# Fitting a helical minibinder to a B30.2/SPRY domain

A surface that mixes exposed aromatic rings with acidic loops poses a chemical problem. Rings can be covered by nonpolar side chains, but a carboxylate shielded from water needs a polar partner in return. The target here, a B30.2/SPRY domain-containing protein from Callorhinchus milii, presented such a surface to a 68-residue minibinder with two helices.

Target sequence: MRRVISPAPAAMTLDPSTANPYLTLNEELTSAQYSFSPRQRPDSPRRFDFCACVLGSERISSGRHYWEVEVGGQTDWDIGVASADSDCLGWIVMTPENGFYTFGHVEEARVGVYVDHEVGQVSFYSADSGCHLHTLNGCFSGPLLPFYYPSADTTAPPLTLCHH

Starting binder: RLSPEEIEEAMEQPIDRIEKEIQYAERYLEESGEKSEELIERLEELEERKERMMEQFEEFKKKQKEKQ

Computed backbone of the complex, before any changes:
């Protein structure tokens, strides 16, 4: 089922210019972990200043895309996509109206994110079982960027982008 | 587009998340036995942010009742 519907998983990376100071990114830009000791980072108009979130480097402007994320053993995470023109300042109400297409707060270790830009679909799957978890629909008039909001539990494993 | 109930749920999620962030920070402070200025400042910031979020959430709910 999964192979017939989904494209092959992409190797995504994180955009450090968008990372909130309370997130530590690894050198490969594939993992993000919350820390109470904020990192000093250059000012950036695209940096989240309130929410401990980070965006992916890939711009999704057309076509179908699929990638997988290890979200760890906690449930206080959100992943998905955000419109490239979405506001990163202040607290974020994560709704499609505000440009956010996200999913979280479930017991899963690995989640697949699927985007069909032309159809306006963002879908989420259990990467282990291939089961469909959730779908959001919208009208995408511009690029989308992957979005990651890891757990704030500093003892949890980091949120990790799966490279296969 | 989104119903008022769906917007309300979307507003509750960041409040629930910041409450967990506070709980994790308090647990760390208690278990480590060390008070760092950075951790105390973070806790104060988180509490202040939570208060603002809760005020906005209550104002949203008030406006929805006035529409009915």
């Amino acid at each position: 089922m999964r192979r017939v519907i989904s494209p092959a998983p992409a190797a995504m990376t994180l955009d450090p210019s968008t990372a909130n100071p309370y997130l530590t990114l690894n050198e490969e830009l594939t993992s993000a972990q919350y820390s109470f000791s904020p990192r000093q980072r250059p000012d950036s108009p695209r940096r989240f200043d309130f929410c401990a979130c980070v965006l992916g480097s890939e711009r999704i402007s057309s076509g179908r895309h699929y990638w997988e994320v290890e979200v760890g053993g906690q449930t206080d995470w959100d992943i998905g996509v955000a419109s490239a023109d979405s506001d990163c300042l202040g607290w974020i109400v994560m709704t499609p109206e505000n440009g956010f297409y996200t999913f979280g707060h479930v017991e899963e270790a690995r989640v697949g994110v699927y985007v069909d830009h032309e159809v306006g679909q963002v879908s989420f799957y259990s990467a282990d079982s291939g089961c469909h978890l959730h779908t959001l629909n919208g009208c995408f008039s511009g690029p989308l960027l992957p979005f990651y909001y890891p757990s704030a539990d500093t003892t949890a494993p980091p949120l990790t982008l799966c490279h296969h | 587009r989104l119903s008022p109930e769906e917007i309300e749920e979307a507003m509750e999620q960041p409040i629930d998340r910041i409450e967990k962030e506070i709980q994790y920070a308090e647990r760390y402070l208690e278990e480590s036995g060390e008070k760092s200025e950075e951790l105390i400042e973070r806790l104060e910031e988180l509490e202040e942010r939570k208060e603002r979020m809760m005020e906005q959430f209550e104002e949203f709910k008030k406006k929805q009742k006035e529409k009915q």

All structures and changes in binding were computed, and none was confirmed by measurement. Each variant was compared with the parent sequence, meaning the best design up to that point. Replacements always refer to the binder.

## K20L, E21F and R27I

Predicted binding worsened with K20L, E21F and R27I, all in the first helix. Phe21 reached the target's Phe36 but gave up the glutamate's hydrogen bond to target Tyr34, and the binder's Arg42 lost its bond to that tyrosine too. Leu20 still lay against target Asp76, while position 27 remained without a lasting contact. The lost hydrogen bonds may have outweighed the added ring contact.

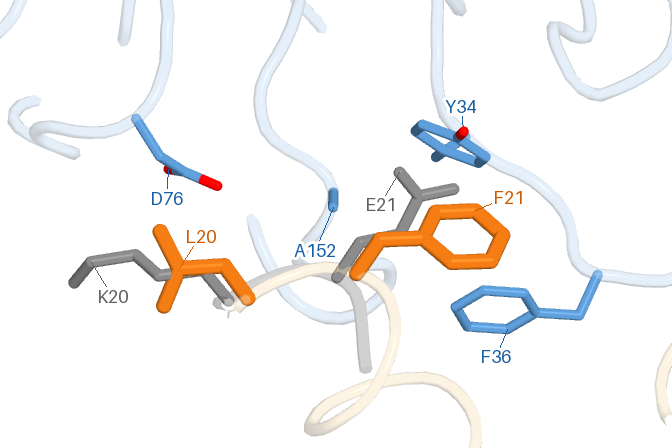
E21F and K20L near target Tyr34, Phe36, Asp76 and Ala152, with old side chains gray, new ones orange and target residues blue. Dashes in these pictures mark polar contacts in a single prediction; the description keeps to bonds found in a majority of the models.

## R17H, R42E and E45A

The variant with R17H, R42E and E45A was predicted to bind far more weakly than the parent sequence, and could not be placed reliably. Binder Arg17 had formed a salt bridge to the target's Asp78 and hydrogen bonds to its Tyr149 and the backbone of Asp76 and Pro150. Histidine, shorter and mostly neutral, probably could not span that network. R42E also reversed a charge beside target Tyr22 and Tyr34.

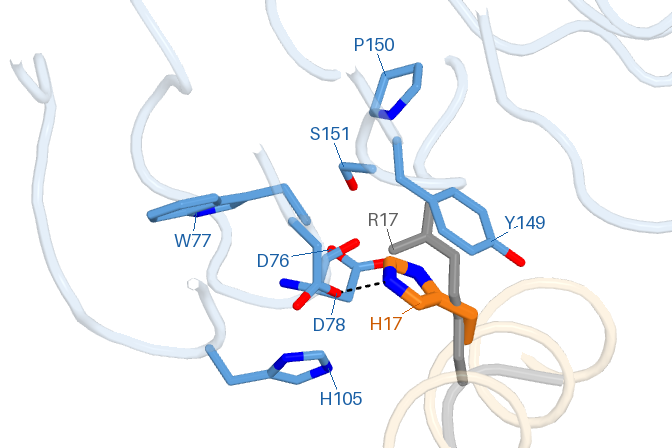
R17H among target Asp76, Asp78, Tyr149 and Pro150.

## I18F, Y24R and E45G

Consider I18F, Y24R and E45G, which sharply reduced predicted binding and left the binding mode uncertain. Binder Ile18 had touched the target's Phe50, and Tyr24 had covered its Asp76, Ala152 and Asp153. Glu45 had no persistent contact, but glycine tends to destabilize helices. Crowding at position 18 or a looser second helix could have contributed.

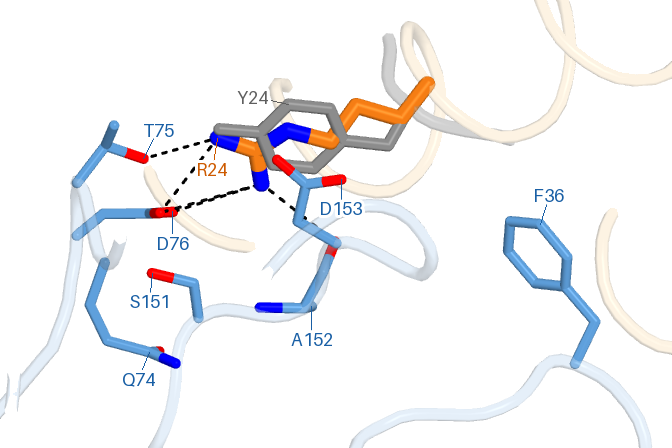
Y24R beside target Asp76, Ala152 and Asp153.

## E21T, Y24L, L39F and Q56R

As I read the predictions, E21T, Y24L, L39F and Q56R were a large loss for binding. No dependable complex emerged. The replaced residues had contacted the target's Tyr34, Asp153, Phe36 and Trp91, respectively, so the disturbance spanned much of the interface and could not be traced to one position.

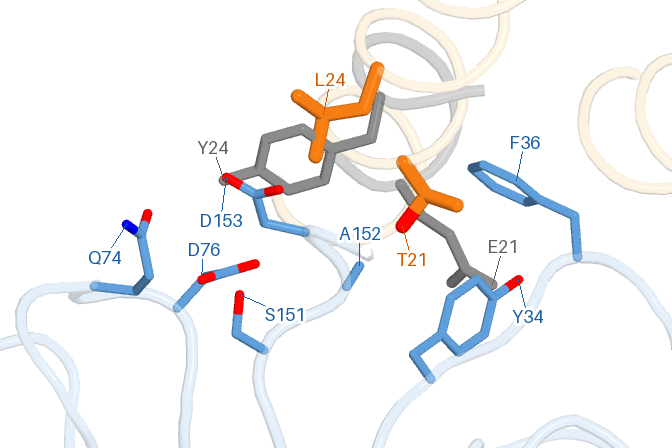
Y24L and E21T near target Tyr34, Asp76, Ala152 and Asp153.

## R27E, Y28F, E38Y and E45L

For this binder, R27E, Y28F, E38Y and E45L greatly hindered predicted binding, and its position became unclear. Of the four original residues, only Tyr28 had made a firm contact, with target Phe36, and phenylalanine retained the ring. Glu38 had merely grazed the target's Ser37 and Pro38. These contacts did not explain so large a drop.

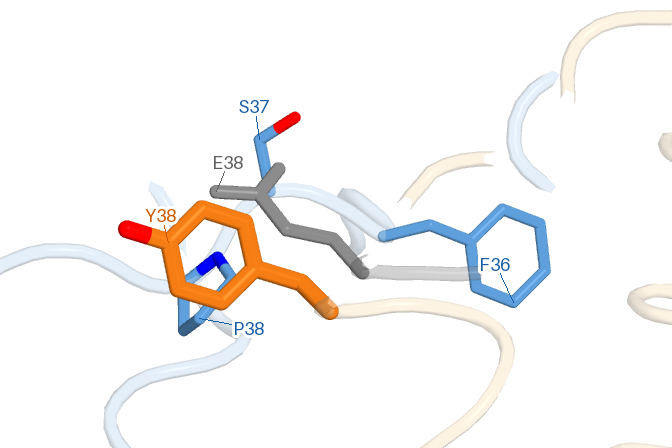
E38Y next to target Phe36, Ser37 and Pro38.

## M11R, R27Y and Y28W

Computed binding fell steeply with M11R, R27Y and Y28W, leaving no trustworthy arrangement. Binder Met11 had rested on target Val93, a nonpolar neighbor with nothing to offset an arginine's charge. Tryptophan at position 28 may also have been too bulky beside target Phe36.

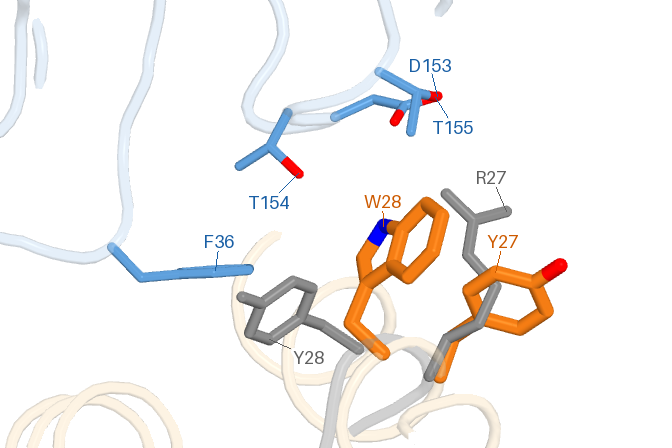
Y28W and R27Y near target Phe36, Asp153 and Thr154.

## L2M, A10S and E21Q

With L2M, A10S and E21Q, predicted binding was much weaker than that of the parent sequence, and the model could not settle on a complex. Binder Leu2 had touched target Thr95, Ala10 had skimmed the same loop, and Glu21 had hydrogen-bonded to target Tyr34. All three replacements were conservative, and the contacts offered no clear explanation.

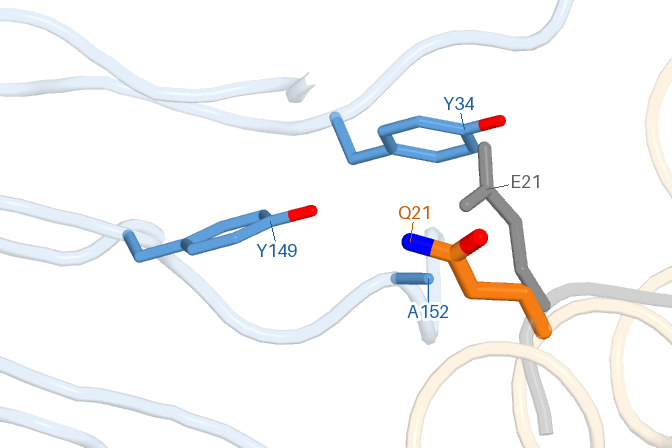
E21Q with target Tyr34, Tyr149 and Ala152.

## M11S, R17N, I18W and R42W

Next came M11S, R17N, I18W and R42W, which severely worsened predicted binding and gave no reliable placement. Serine offered less surface to target Val93, and asparagine lacked the charge for target Asp78. The two tryptophans added bulk where the binder had met the target's Phe50 and Tyr22. Any of these could have mattered.

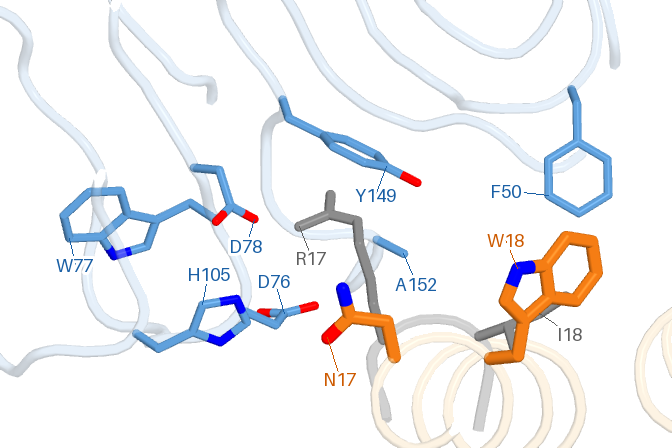
R17N and I18W, laid onto the earlier design's pose, near target Phe50, Asp78 and Tyr149.

## L2T, R42L and R49K

In my reading, L2T, R42L and R49K were a predicted gain for binding. Leu42, in the second helix, gave up arginine's hydrogen bond to target Tyr34 but touched both Tyr22 and Phe36 of the target, plausibly a good use of a nonpolar side chain between rings. Lys49 kept the contact with target Phe50 and added a hydrogen bond to its backbone. Thr2 stayed against target Thr95.

Elsewhere, binder Glu45 gained a hydrogen bond to target Tyr22, while Gln56 lost one to target Trp91. All three replacements entered the parent sequence.

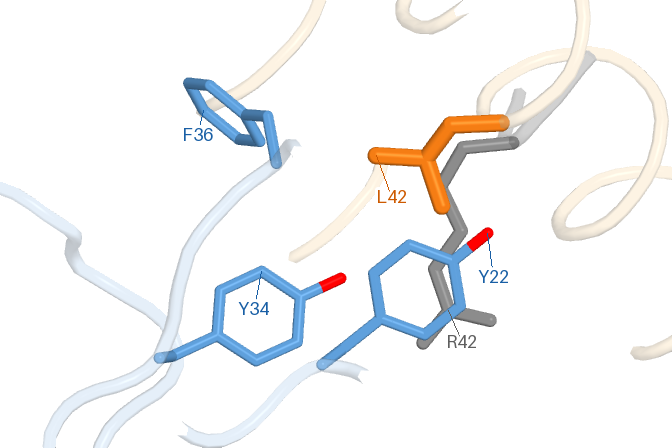
R42L among target Tyr22, Tyr34 and Phe36.

## M11F, R17L, E21D and L39F

M11F, R17L, E21D and L39F strongly hindered modelled binding, leaving the complex ill-defined. Leucine could not reproduce Arg17's hydrogen bonds to the target backbone, and aspartate shortened the reach toward target Tyr34. The phenylalanines replaced more pliable residues against the target's Trp91, Val93 and Phe36, perhaps crowding them.

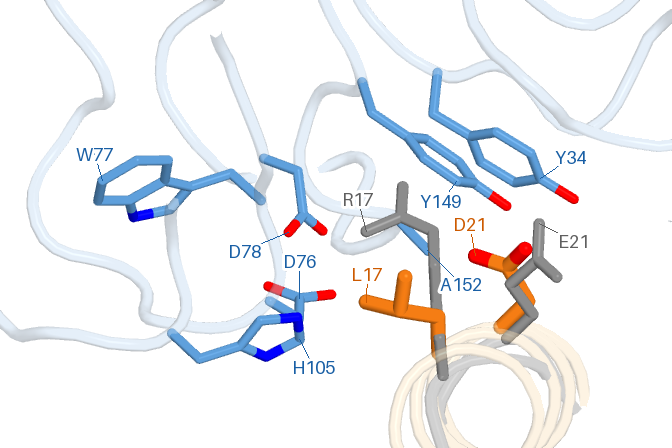
R17L and E21D, laid onto the earlier design's pose, near target Tyr34, Asp76 and Tyr149.

## Y28Q, L42Q and L46A

Predicted binding deteriorated greatly with Y28Q, L42Q and L46A, and the binder's placement became doubtful. Its Tyr28 and Leu42 had both covered target Phe36, while Leu46 had only brushed target Tyr34. Making two of these residues polar and shrinking the third probably stripped nonpolar cover from this aromatic patch.

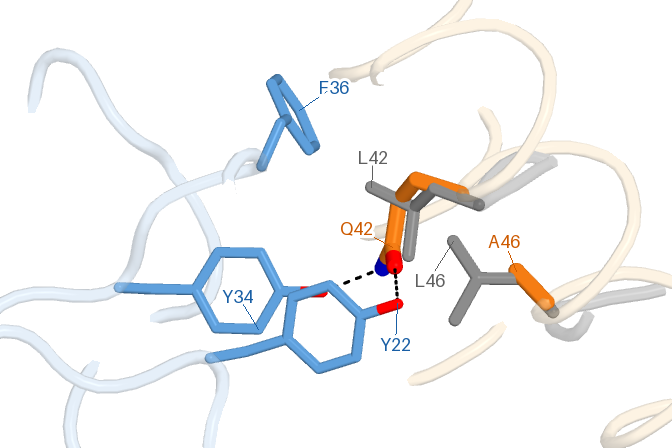
L42Q and L46A facing target Tyr22, Tyr34 and Phe36.

## Q13R, E21L and Y24R

The variant with Q13R, E21L and Y24R was predicted to bind more strongly than the parent sequence. Arg13 kept the contact with target His105, hydrogen-bonded to it and formed a salt bridge with target Asp78. Arg24 paired with the target's Asp153 and bonded to its Ala152 backbone. Leu21 covered target Tyr34 and Ala152 without the former hydrogen bond, and the binder's first two residues engaged target Glu97.

Adding two positive charges and removing a negative one likely suited these acidic loops. All three replacements were carried forward. Y24R had earlier accompanied a large predicted loss, which shows how little a combined result says about one replacement.

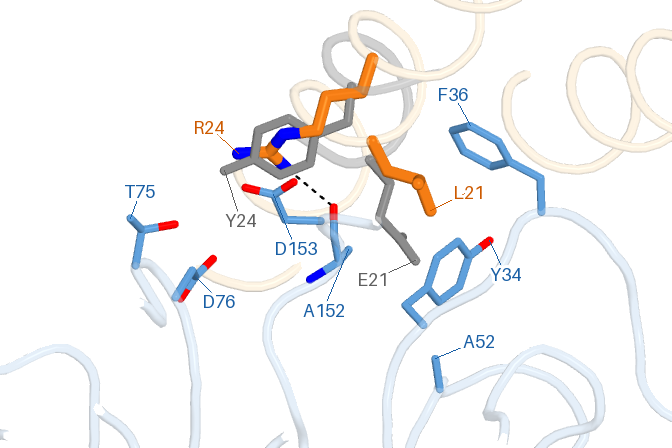
Y24R and E21L near target Tyr34, Ala152 and Asp153.

## A10F, R13W and L21A

Consider A10F, R13W and L21A, which lowered predicted binding drastically and yielded no credible complex. Tryptophan could not retain Arg13's salt bridge to target Asp78, and alanine offered less cover to target Tyr34 and Ala152. Phenylalanine may have been too large for position 10, beside target Val93.

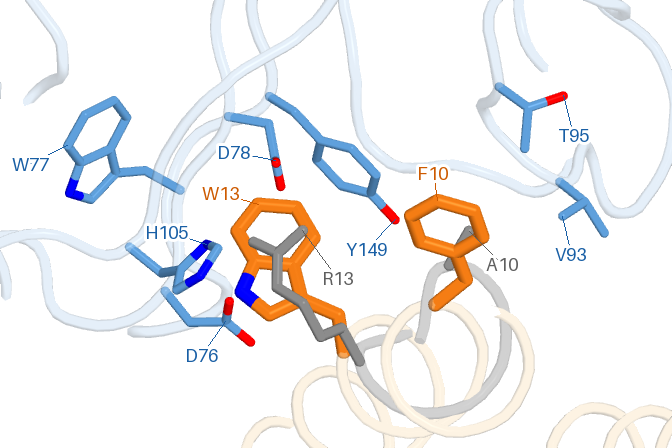
R13W and A10F, laid onto the earlier design's pose, near target Asp78, Val93 and His105.

## R13F, P14F, R24W and L42W

I read R13F, P14F, R24W and L42W as a major predicted loss, with the binding mode unresolved. The arginines that had paired with target Asp78 and Asp153 were both gone. Large rings also replaced Pro14 against target Trp91 and Leu42 against target Tyr22 and Phe36. Aromatic bulk was apparently a poor substitute for matched charge and shape.

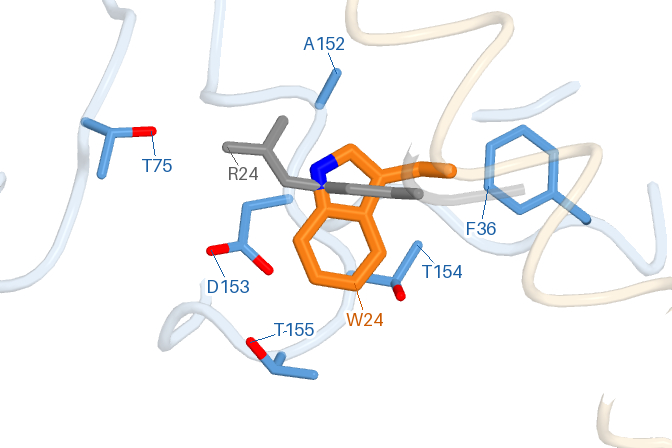
R24W beside target Ala152, Asp153 and Thr154.

## L21E, L42H, E44K and Q56E

For this binder, L21E, L42H, E44K and Q56E hindered predicted binding. The restored Glu21 touched target Ala152 but no longer Tyr34. His42 kept leucine's contacts and hydrogen-bonded to target Tyr34, Glu56 stayed against target Trp91, and Lys44 made no lasting contact. Binder Arg1 lost its salt bridge to target Glu97. The new hydrogen bond apparently did not repay the other changes, including a carboxylate returned near acidic loops.

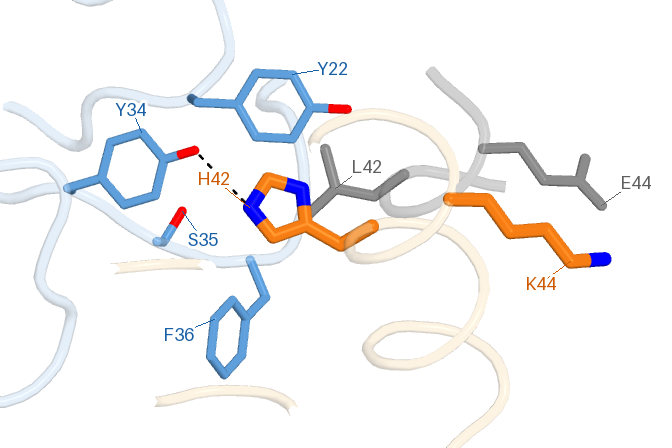
L42H and E44K, shown with target Tyr22, Tyr34 and Phe36.

## T2M, R13T, E38L and K49S

Predicted binding worsened greatly with T2M, R13T, E38L and K49S. Met2 kept the contact with target Thr95, but it and Arg1 lost their links to target Glu97. Thr13 lost the salt bridge to target Asp78 and scarcely reached His105. Leu38 gave up a hydrogen bond to target Ser37, while Ser49 still touched target Phe50. These scattered polar losses probably added up, along with binder Leu42's lost contact with target Phe36.

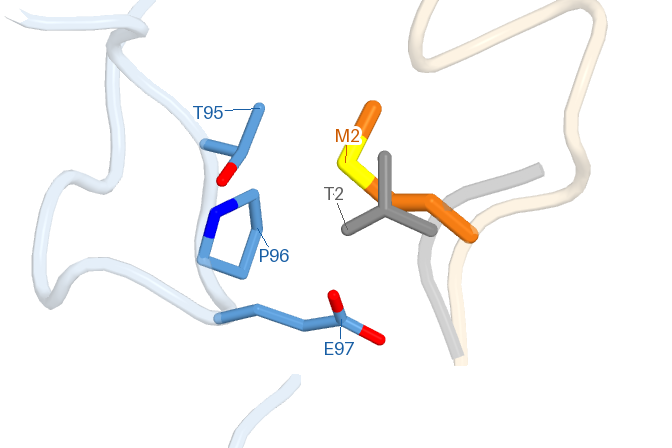
T2M beside target Thr95, Pro96 and Glu97.

## M11V, R17H and L21Q

With M11V, R17H and L21Q, computed binding was far weaker than that of the parent sequence, and no placement was convincing. Binder Arg17 had by then bridged both Asp76 and Asp78 of the target, an unlikely feat for histidine. Valine shortened the side chain facing target Trp91 and Val93, and glutamine made the contact with target Tyr34 more polar.

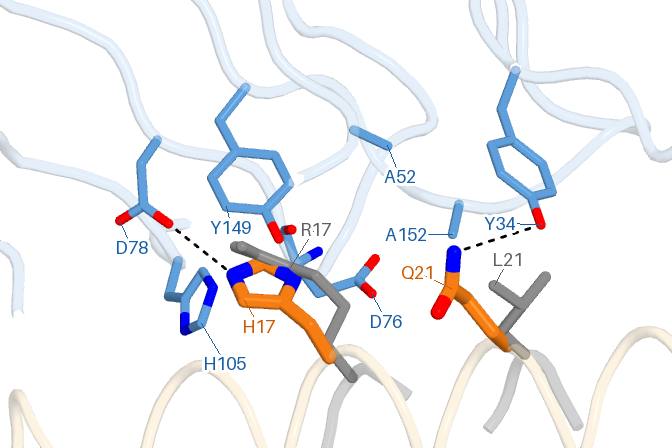
R17H and L21Q near target Tyr34, Asp76, Asp78 and Tyr149.

## A10I, A25V, E51A and R52Y

Take A10I, A25V, E51A and R52Y, which improved predicted binding. Ile10 settled against the target's Val93 and Met94, which alanine had hardly reached. Tyr52 contacted target Phe50 and Trp91, where arginine had only brushed the former. Val25 kept the contact with target Phe36, and position 51 stayed uninvolved. Fuller nonpolar coverage plausibly outweighed the loss of binder Arg1's salt bridge to target Glu97. All four replacements were kept.

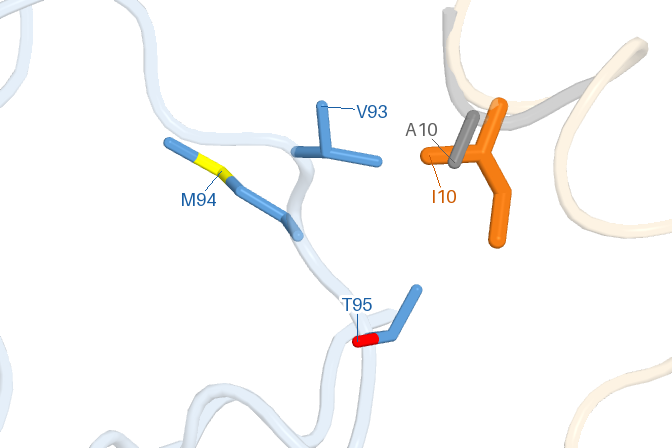
A10I beside target Val93, Met94 and Thr95.

## What this target wants from a binder

The best design overall combined L2T, A10I, Q13R, E21L, Y24R, A25V, R42L, R49K, E51A and R52Y. It was predicted to bind far better than the starting design, with a confidently modelled interface.

Final binder: RTSPEEIEEIMERPIDRIEKLIQRVERYLEESGEKSEELIELLEELEEKKAYMMEQFEEFKKKQKEKQ

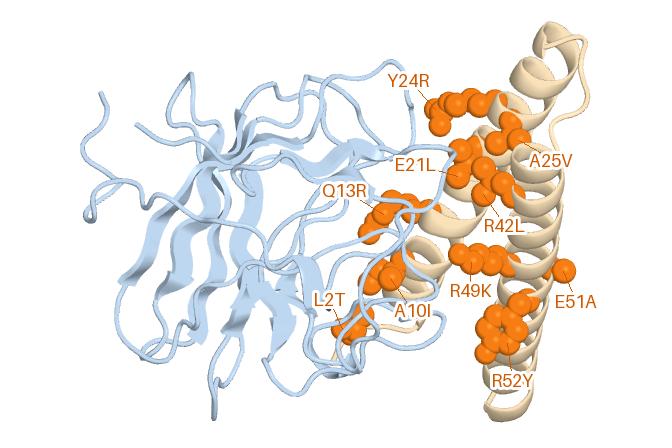
The final complex, with the target pale blue, the binder pale orange and side chains that differ from the start as orange spheres.

No replacement was tested alone, so these preferences are inferences. At the acidic loops, the predictions favored long, positive hydrogen-bond donors. Binder Arg17 tied together the target's Asp76, Asp78 and Tyr149, and every variant lacking it fared far worse. Arg13 lay against target His105 and Arg24 against target Ala152 and Asp153, although their salt bridges were absent from the final model.

Over the target's Tyr22, Tyr34 and Phe36, the predictions favored modest nonpolar side chains at binder positions 21, 25, 39 and 42, together with Tyr28. Around its Phe50, Trp91 and Val93, they favored cover from binder Ile10, Met11, Pro14, Tyr52 and Met53. Binder Thr2, Glu38, Glu45 and Lys49 added hydrogen bonds to the target's Glu97, Ser37, Tyr22 and Phe50 backbone, respectively.

The predictions argued against removing the interface arginines at 13, 17 and 24, or making the cover on the target's aromatic rings more polar. They also disfavored large rings at binder positions 10, 11, 18, 39 and 42. Added bulk looked most useful where a side chain had fallen just short of the target, and where the new one was sized to the gap.